# Fitting a minibinder to a peptide O-xylosyltransferase

The site on this peptide O-xylosyltransferase from Eubacteriales mixes aromatic and aliphatic side chains with charges of both signs, many of them on loops. A binder has to cover the greasy surfaces while compensating any polar groups it takes out of water. Ours is a helical minibinder of 81 residues. All structures and binding outcomes here are computed predictions, not measurements.

Target sequence: MNIAYCIICHRNTNILRTTIALLSKENDIYLHVDKKACLTDFDEYQGRVFFIRNRVNVQWGAYSQIEAMLALFSEAIKGNYDYYCLLSGDDLPLKNSAAIKEFISRNDGAEYIGIVKDFEKLKPLFEQRLKYKHSRFSLKRTKSLPERALFKLYKIMRLNRRPNRYYCQLPPLYKGANWLCITKQLLEYIFNYLNANPWYQKAFKHGCCGDEIFFQTIVMNSEFKDKIYHYETELDDNRMALRYIDWVSGPQFPKILSEQDLPRMKDTDCIFARKFKDDLDIDVYKREMNITE

Starting binder: MSRFRFFRSDNDGPPTLSELLDAVDSIDVNGPDYESQLYEVIQYYRYYDIPLFMEFLSDDEESALDQLQERIYRIKEKARQ

Here is the predicted structure of the unmutated complex.
Amino acid sequence: MNIAYCIICHRNTNILRTTIALLSKENDIYLHVDKKACLTDFDEYQGRVFFIRNRVNVQWGAYSQIEAMLALFSEAIKGNYDYYCLLSGDDLPLKNSAAIKEFISRNDGAEYIGIVKDFEKLKPLFEQRLKYKHSRFSLKRTKSLPERALFKLYKIMRLNRRPNRYYCQLPPLYKGANWLCITKQLLEYIFNYLNANPWYQKAFKHGCCGDEIFFQTIVMNSEFKDKIYHYETELDDNRMALRYIDWVSGPQFPKILSEQDLPRMKDTDCIFARKFKDDLDIDVYKREMNITE
Amino acid sequence: MSRFRFFRSDNDGPPTLSELLDAVDSIDVNGPDYESQLYEVIQYYRYYDIPLFMEFLSDDEESALDQLQERIYRIKEKARQ
């Protein structure tokens, strides 16, 4: 069982360093360092990871998030692995590498992609993400007072309701956590689909938070939907993807995980958790999760 | 079904903000379903984040969402007691 770990990051933190140290012993790592970041900050990984050369400037909620994912997968697929697992720089493993491989081998052929069930019911809450075109200005999370005034004019002029001409071509939409762990066969299917349907990517170019829809929609409109881990159970989309993410406790959504959160993770099938604080005590983490070097 | 749900999967669309307000008010902090009930309310509340951010909600909907946030806060505080 060979797994490619595909990591999106923008900072070299102790979390990222720990994850790379634990995974690189038995698995190849592909690292996409955000174009905004200084690549020399990652020099310690030279010769230990595969760096993505054509780095993407990743913008919150924009198509560039999908571009970075595709850049990672298009390089990783050349290495010919059984599974391709997407991570962020804020993720830690919850099991030793051998235990991860054993778990995935027991469920051979399963696709670990999270799906929010009953998404058709939820369409009125999500359709605006793709129904309309979104600019870099409209996607800017923090706007100054002059910018907010300008955005009010933008809305009065209905520039926030410019139609996405590709929206009506989309198949039934599905949504879920964008942290994937998928087979080679599914990744090949996805690339074949994108090559045959170049309009699909165009449909997402001006979207908002389309990374939660892009892959889910392709998979759910394919025969691979029958391979999705726990689609027929009450398991939530993060846990279907084997990810421990706390969307309930707050105060942030998702919660920034600390040492006090570790005991709850042990009773799950999850192989990774996110989003850890930068100053997490690594010795406590390793002891609590029974992680060995 | 062995697990309680406020909002069943059928063709009725998402719960309205009024229905979510009623649901959070009905949560028994000492009940066996507290965590699953709160999870469901919070997930639907979160689904309004992008519509709110993009200012696609009416003034009435924004007011109801503010009330919902306040009630979620109160139920969590009550659970700590």
């Amino acid at each position: 069982m060979n797994i490619a770990y595909c990591i999106i990051c923008h900072r070299n933190t102790n979390i990222l360093r720990t994850t790379i140290a634990l995974l690189s012993k038995e698995n190849d790592i592909y690292l996409h360092v955000d174009k905004k970041a200084c690549l020399t900050d990652f020099d310690e990984y030279q010769g230990r990871v595969f760096f993505i050369r054509n780095r993407v400037n990743v913008q919150w909620g924009a198509y560039s998030q999908i571009e970075a994912m595709l850049a990672l997968f298009s390089e990783a697929i050349k290495g010919n692995y059984d599974y391709y697992c997407l991570l962020s720089g804020d993720d830690l493993p919850l099991k030793n590498s051998a235990a991860i491989k054993e778990f995935i081998s027991r469920n051979d052929g399963a696709e670990y992609i999270g799906i929010v069930k009953d998404f058709e019911k939820l369409k009125p809450l999500f359709e605006q993400r793709l129904k309309y075109k979104h600019s870099r200005f409209s996607l800017k999370r923090t706007k100054s007072l002059p910018e907010r005034a300008l955005f009010k004019l933008y809305k009065i002029m209905r520039l926030n309701r410019r139609p996405n001409r590709y929206y009506c071509q989309l198949p039934p939409l599905y949504k879920g956590a964008n942290w994937l762990c998928i087979t080679k066969q599914l990744l090949e299917y996805i690339f074949n689909y994108l090559n045959a349907n170049p309009w699909y990517q165009k449909a997402f170019k001006h979207g908002c938070c389309g990374d939660e829809i892009f892959f889910q929609t392709i998979v759910m409109n394919s025969e691979f939907k029958d391979k999705i881990y726990h689609y027929e159970t009450e398991l939530d989309d993060n846990r279907m993807a084997l990810r421990y993410i706390d969307w309930v406790s707050g105060p942030q959504f998702p919660k920034i995980l600390s040492e006090q959160d570790l005991p709850r993770m042990k009773d799950t099938d999850c192989i990774f958790a996110r989003k850890f604080k930068d100053d997490l005590d690594i010795d406590v983490y390793k002891r609590e999760m029974n992680i060995t070097e | 079904m062995s697990r309680f749900r406020f909002f069943r999967s059928d063709n009725d669309g998402p719960p309205t903000l009024s229905e979510l307000l009623d649901a959070v008010d009905s949560i028994d902090v000492n009940g066996p379903d507290y965590e699953s009930q709160l999870y469901e309310v919070i997930q639907y509340y979160r689904y309004y984040d992008i519509p709110l951010f993009m200012e696609f909600l009416s003034d009435d909907e924004e007011s109801a969402l503010d009330q919902l946030q306040e009630r979620i806060y109160r139920i969590k505080e009550k659970a700590r007691q």

Each design is made from the reference, the best binder so far, and compared with it. Mutations are always in the binder.

## 1. E35R, E55G, F56L

E35, on helix 2, has no steady partner. In the following loop, E55 lies against the target's F151 and pairs with its K155, while F56 rests on its Q128, Y132 and R161. Predicted affinity after these mutations turns out much higher, and this becomes the reference.

R35 forms a salt bridge to the target's D246, lies along V248 and hydrogen-bonds to S249, despite the nearby R264. The G55 backbone bonds to target N160, and L56 keeps the phenylalanine's partners. Offering an aspartate a positive charge plausibly helps, but the three mutations share the credit.

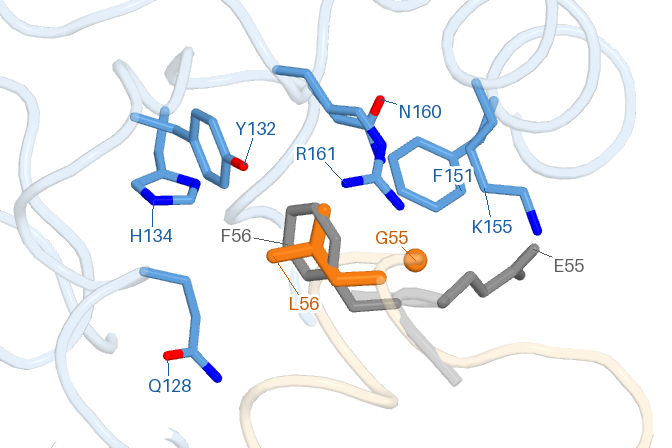
F56L and E55G near target Y132, K155, N160 and R161, with old side chains gray, new ones orange and target residues blue. Only one of the repeated predictions is pictured each time, with dashes for its possible hydrogen bonds; the discussion ignores those that don't recur across predictions.

## 2. F4L, R35N, Y48E

Loop residue F4 makes no lasting contact, R35 holds the target's D246, V248 and S249, and Y48 on helix 2 covers its L125. The prediction is a large impairment.

N35 only grazes target V248, E48 scarcely reaches L125, and L4 stays free. Losing the salt bridge and uncovering a leucine could both be costly.

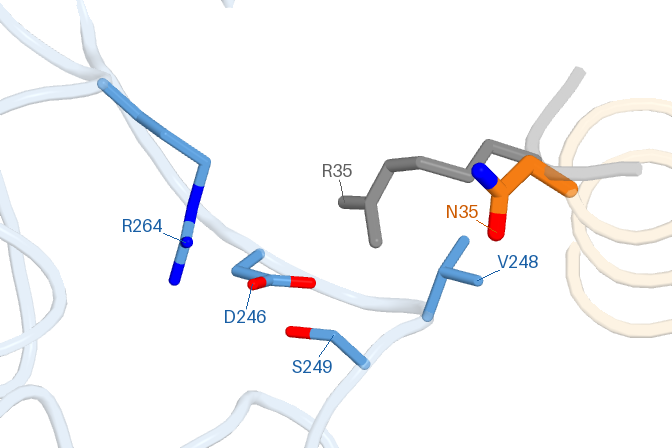
R35N beside target D246, V248, S249 and R264.

## 3. Y34F, Y39K, L56A

On helix 2, Y34 brushes the target's V248 and Y39 lies across its D236, W247 and V248. L56 sits against target Q128, Y132 and R161. The model says these mutations greatly weaken the interface.

F34 has no steady contact, K39 keeps only target V248, and A56 just skims Q128 and R161. R35 also loses its hold. Two separate patches are probably left underfilled.

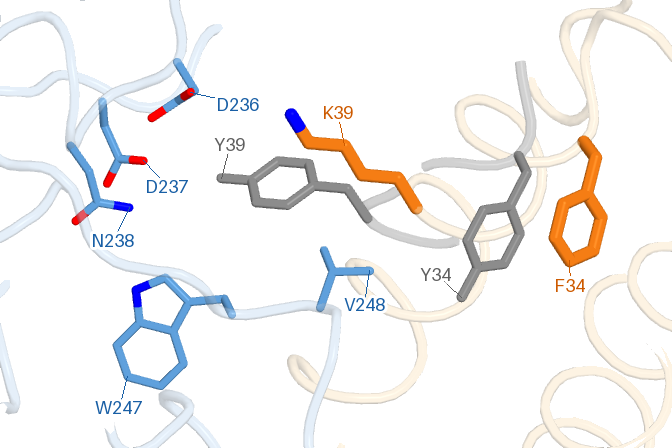
Y39K and Y34F near target D236, W247 and V248.

## 4. R35E, L38F, Y47L

Along helix 2, R35 pairs with the target's D246, L38 touches its V248, and Y47 covers its L122, L125 and F126. With these mutations, the target is expected to find the binder a far looser partner.

F38 still meets target V248, but L47 misses F126 and E35 disengages. An acid at 35 should be repelled by target D246, which fits design 1.

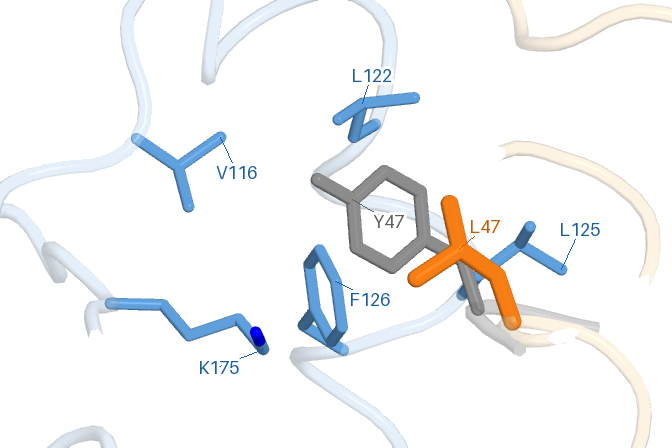
Y47L among target L122, L125, F126 and K175.

## 5. S2V, Q43M, L56I

S2, near the N-terminus, and Q43, on helix 2, lightly touch the target's E234 and W247, respectively. L56 contacts its Q128, Y132 and R161. Computed affinity comes out much lower.

V2 and M43 make no steady contact. I56 gains a backbone hydrogen bond to target R161 but leaves Y132, and packing against the target's W247, V248 and F253 thins. A β-branched side chain may fit poorly at 56, though it is not tested alone.

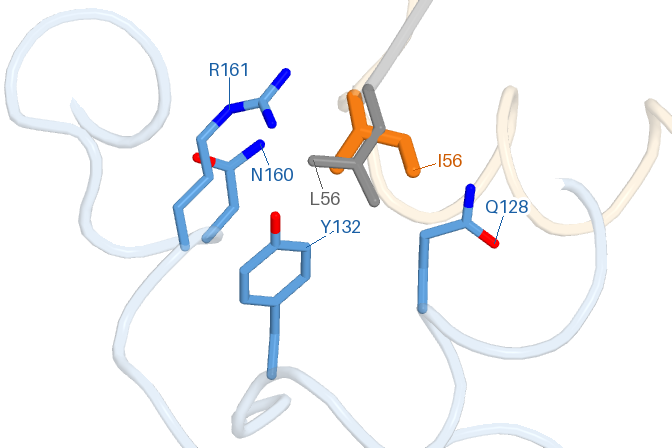
L56I beside target Q128, Y132, N160 and R161.

## 6. Y34V, M54Q

Y34 grazes the target's V248, while M54, at the end of helix 2, nestles among its Q128, R129, H134 and C208. The modelled effect on binding is an impairment.

Q54 hydrogen-bonds to target H134 and S138 but leaves C208. V34 is out of contact, and R35 loses its salt bridge. The new polar bonds may not repay the cost of burying an amide.

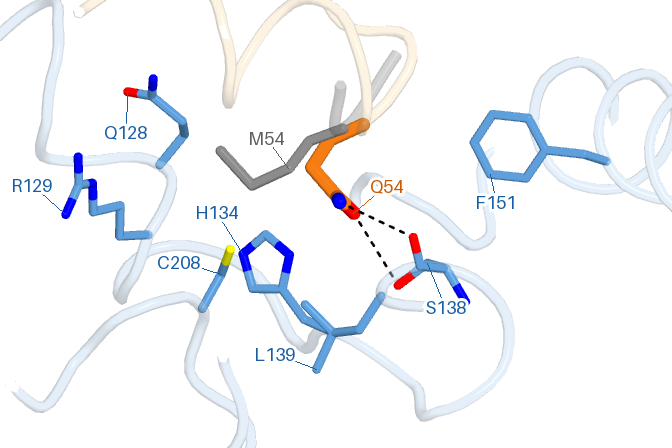
M54Q among target Q128, R129, H134, S138 and C208.

## 7. S9T, Y39T

Loop residue S9 just reaches the target's K121, and Y39 spans its D236, W247 and V248. The model finds a weaker interface.

T9 behaves like the serine, whereas T39 retains only target V248, and the binder's I42 slips off W247. Together with design 3, this suggests that position 39 needs the reach of a ring.

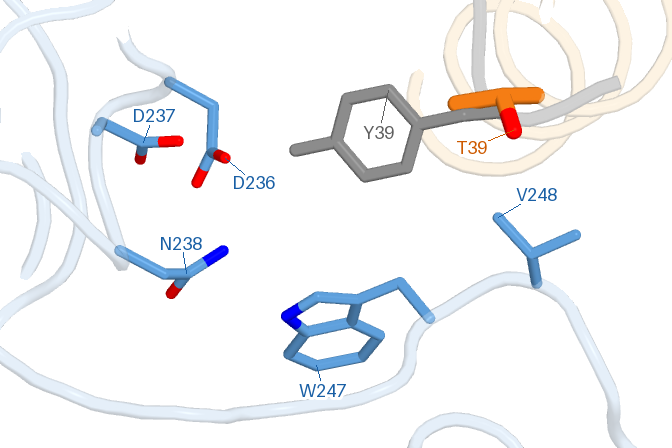
Y39T near target D236, W247 and V248.

## 8. R35N, R46A

R35 bridges to the target's D246, and R46, farther along helix 2, lies against its W247. Built this way, the binder is predicted to be a looser partner.

N35 again only brushes target V248, and A46 has no steady partner. The shorter side chains probably cannot reach far enough to hold this target loop.

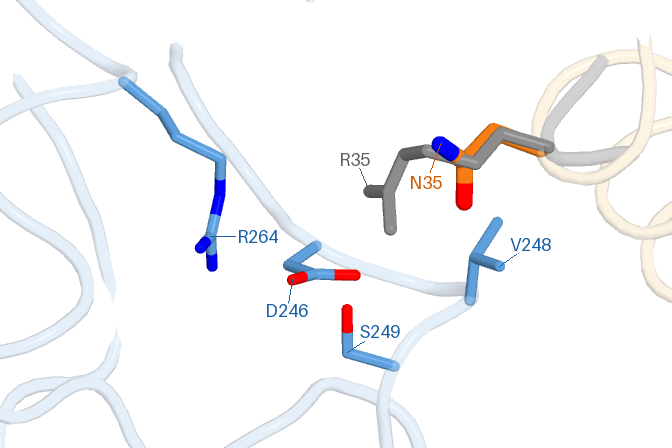
R35N near target D246, V248, S249 and R264.

## 9. Y34V, M54N, K76R

Y34 skims the target's V248, and M54 sits by its H134 and C208. From helix 3, K76 hydrogen-bonds to the backbone of target W247 and G250. Predicted affinity turns out lower.

V34 loses contact, and N54 keeps target H134 but not C208. R76 leans on target S249 and F253 without the lysine's hydrogen bonds, so a compact ammonium group may suit those carbonyls better than a broad guanidinium.

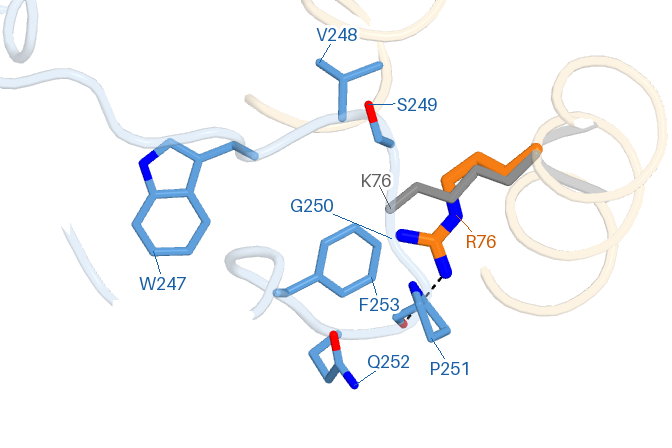
K76R against the target loop from W247 to F253.

## 10. Y47E, M54L

Y47 covers the target's L122, L125 and F126, and M54 contacts its Q128, R129, H134 and C208. The prediction is an improvement, and this becomes the reference.

E47 still lies along both target leucines and adds salt bridges to R129 and K175. That charge pairing, unavailable to leucine in design 4, is a likely source of the gain. L54 may contribute too: unlike the amides, it keeps both target H134 and C208.

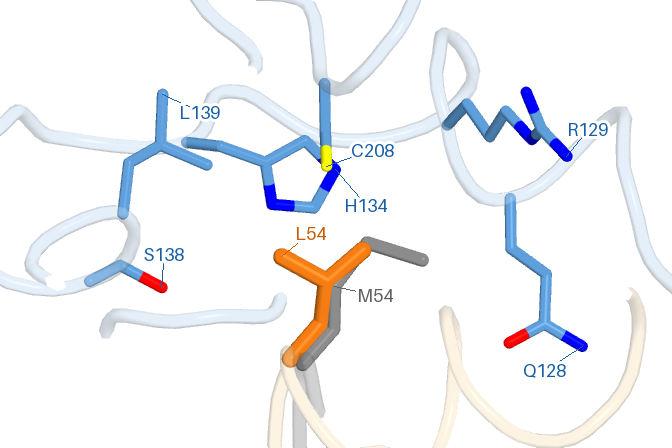
M54L among target Q128, R129, H134 and C208.

## 11. P14G, E62D, R80H

Loop residue P14 rests on the target's P124 and L125. On helix 3, E62 pairs with target K155 and R80 touches P251. According to the model, these mutations weaken the interface.

G14 only grazes target D118 and K121, D62 and H80 lose contact, and R35 lets go of its partners. Glycine may loosen the loop, and aspartate may be too short for the lysine.

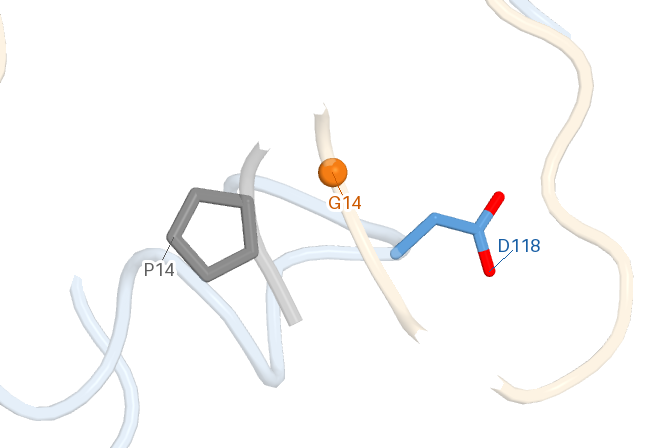
P14G near target D118, with the old binder laid onto the new pose.

## 12. S2R, D12G, S63A

S2 and D12 in the N-terminal loop and S63 on helix 3 all lack steady contacts. The target is expected to find this binder an essentially unchanged partner, so the reference stays.

G12 brushes target E120 and the other two remain free, as one would expect of peripheral positions.

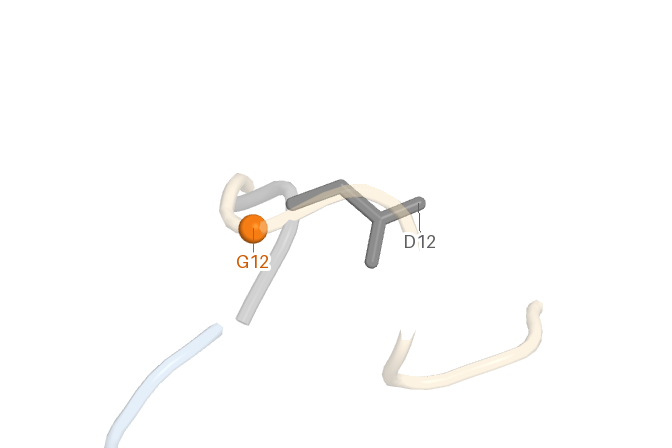
D12G, with no target residue close enough to draw.

## 13. R8D, P14V, E70R

R8 in the loop and E70 on helix 3 have no lasting partners, while P14 sits on the target's P124 and L125. Computed affinity comes out lower.

V14 keeps the proline's partners, D8 gains a backbone hydrogen bond to target K121, and R70 stays free. The contacts do not explain the decline.

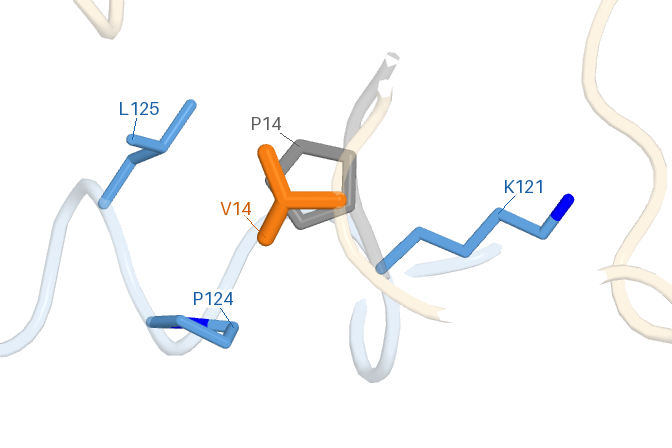
P14V beside target K121, P124 and L125.

## 14. S2R, P51L, F53I

S2 is unengaged. Late in helix 2, P51 touches the target's Q128 and F53 its W60, L139, K140 and R141. The modelled effect is an improvement, making this the reference.

L51 keeps target Q128, I53 keeps W60 and R141, and the binder's Y39 gains hydrogen bonds to target D237 and N238. R2 remains free, as in design 12. Replacing a proline may relax the helix, but that cannot be separated from the change at 53.

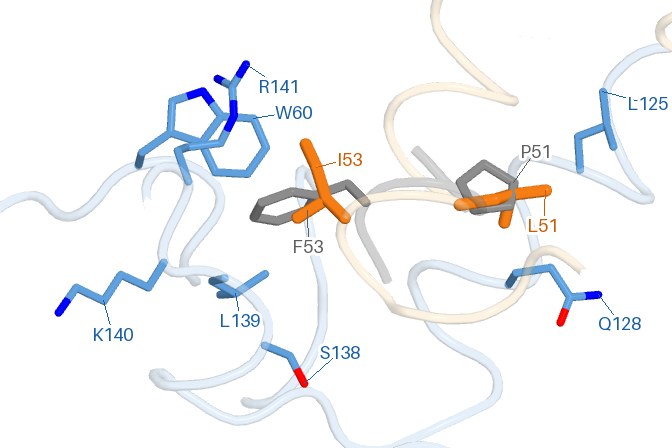
F53I and P51L near target W60, Q128, L139 and R141.

## What this target wants

Design 14 is the best overall and is predicted to bind far better than the start. It carries S2R, E35R, Y47E, P51L, F53I, M54L, E55G and F56L.

Final binder: MRRFRFFRSDNDGPPTLSELLDAVDSIDVNGPDYRSQLYEVIQYYREYDILLILGLLSDDEESALDQLQERIYRIKEKARQ

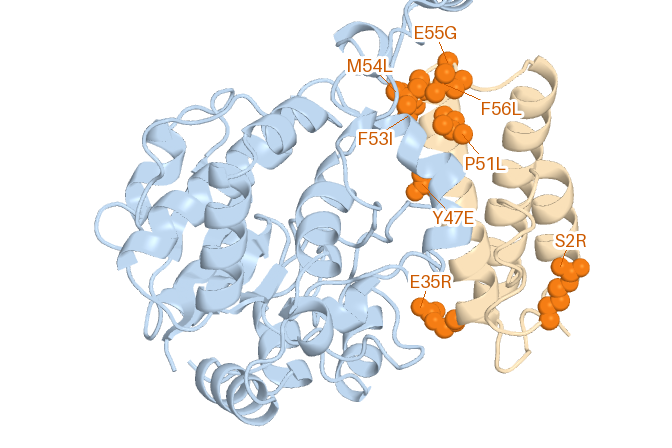
The final complex, with the target pale blue, the binder pale orange and side chains that differ from the start as orange spheres.

The predictions favor a firm hold on the target loop from D246 to F253. The binder supplies arginine at 35 for the salt bridge, tyrosine at 39 for packing and hydrogen bonds, and lysine at 76 for the backbone carbonyls, supported by its I42, R46 and I72.

Elsewhere they favor covering target L125 with the binder's P14 and Y48, and placing glutamate at 47 to meet target R129 and K175. Aliphatic side chains suit binder positions 50, 51, 53 and 54, followed by glycine at 55 and leucine at 56, with glutamate at 62 reaching target K155.

Designs fare worse in the predictions with an acid or short amide at 35, no ring at 39, amides at 54, alanine or isoleucine at 56, arginine at 76, or a replacement for P14. Because the mutations all come in groups, each of these preferences remains an inference.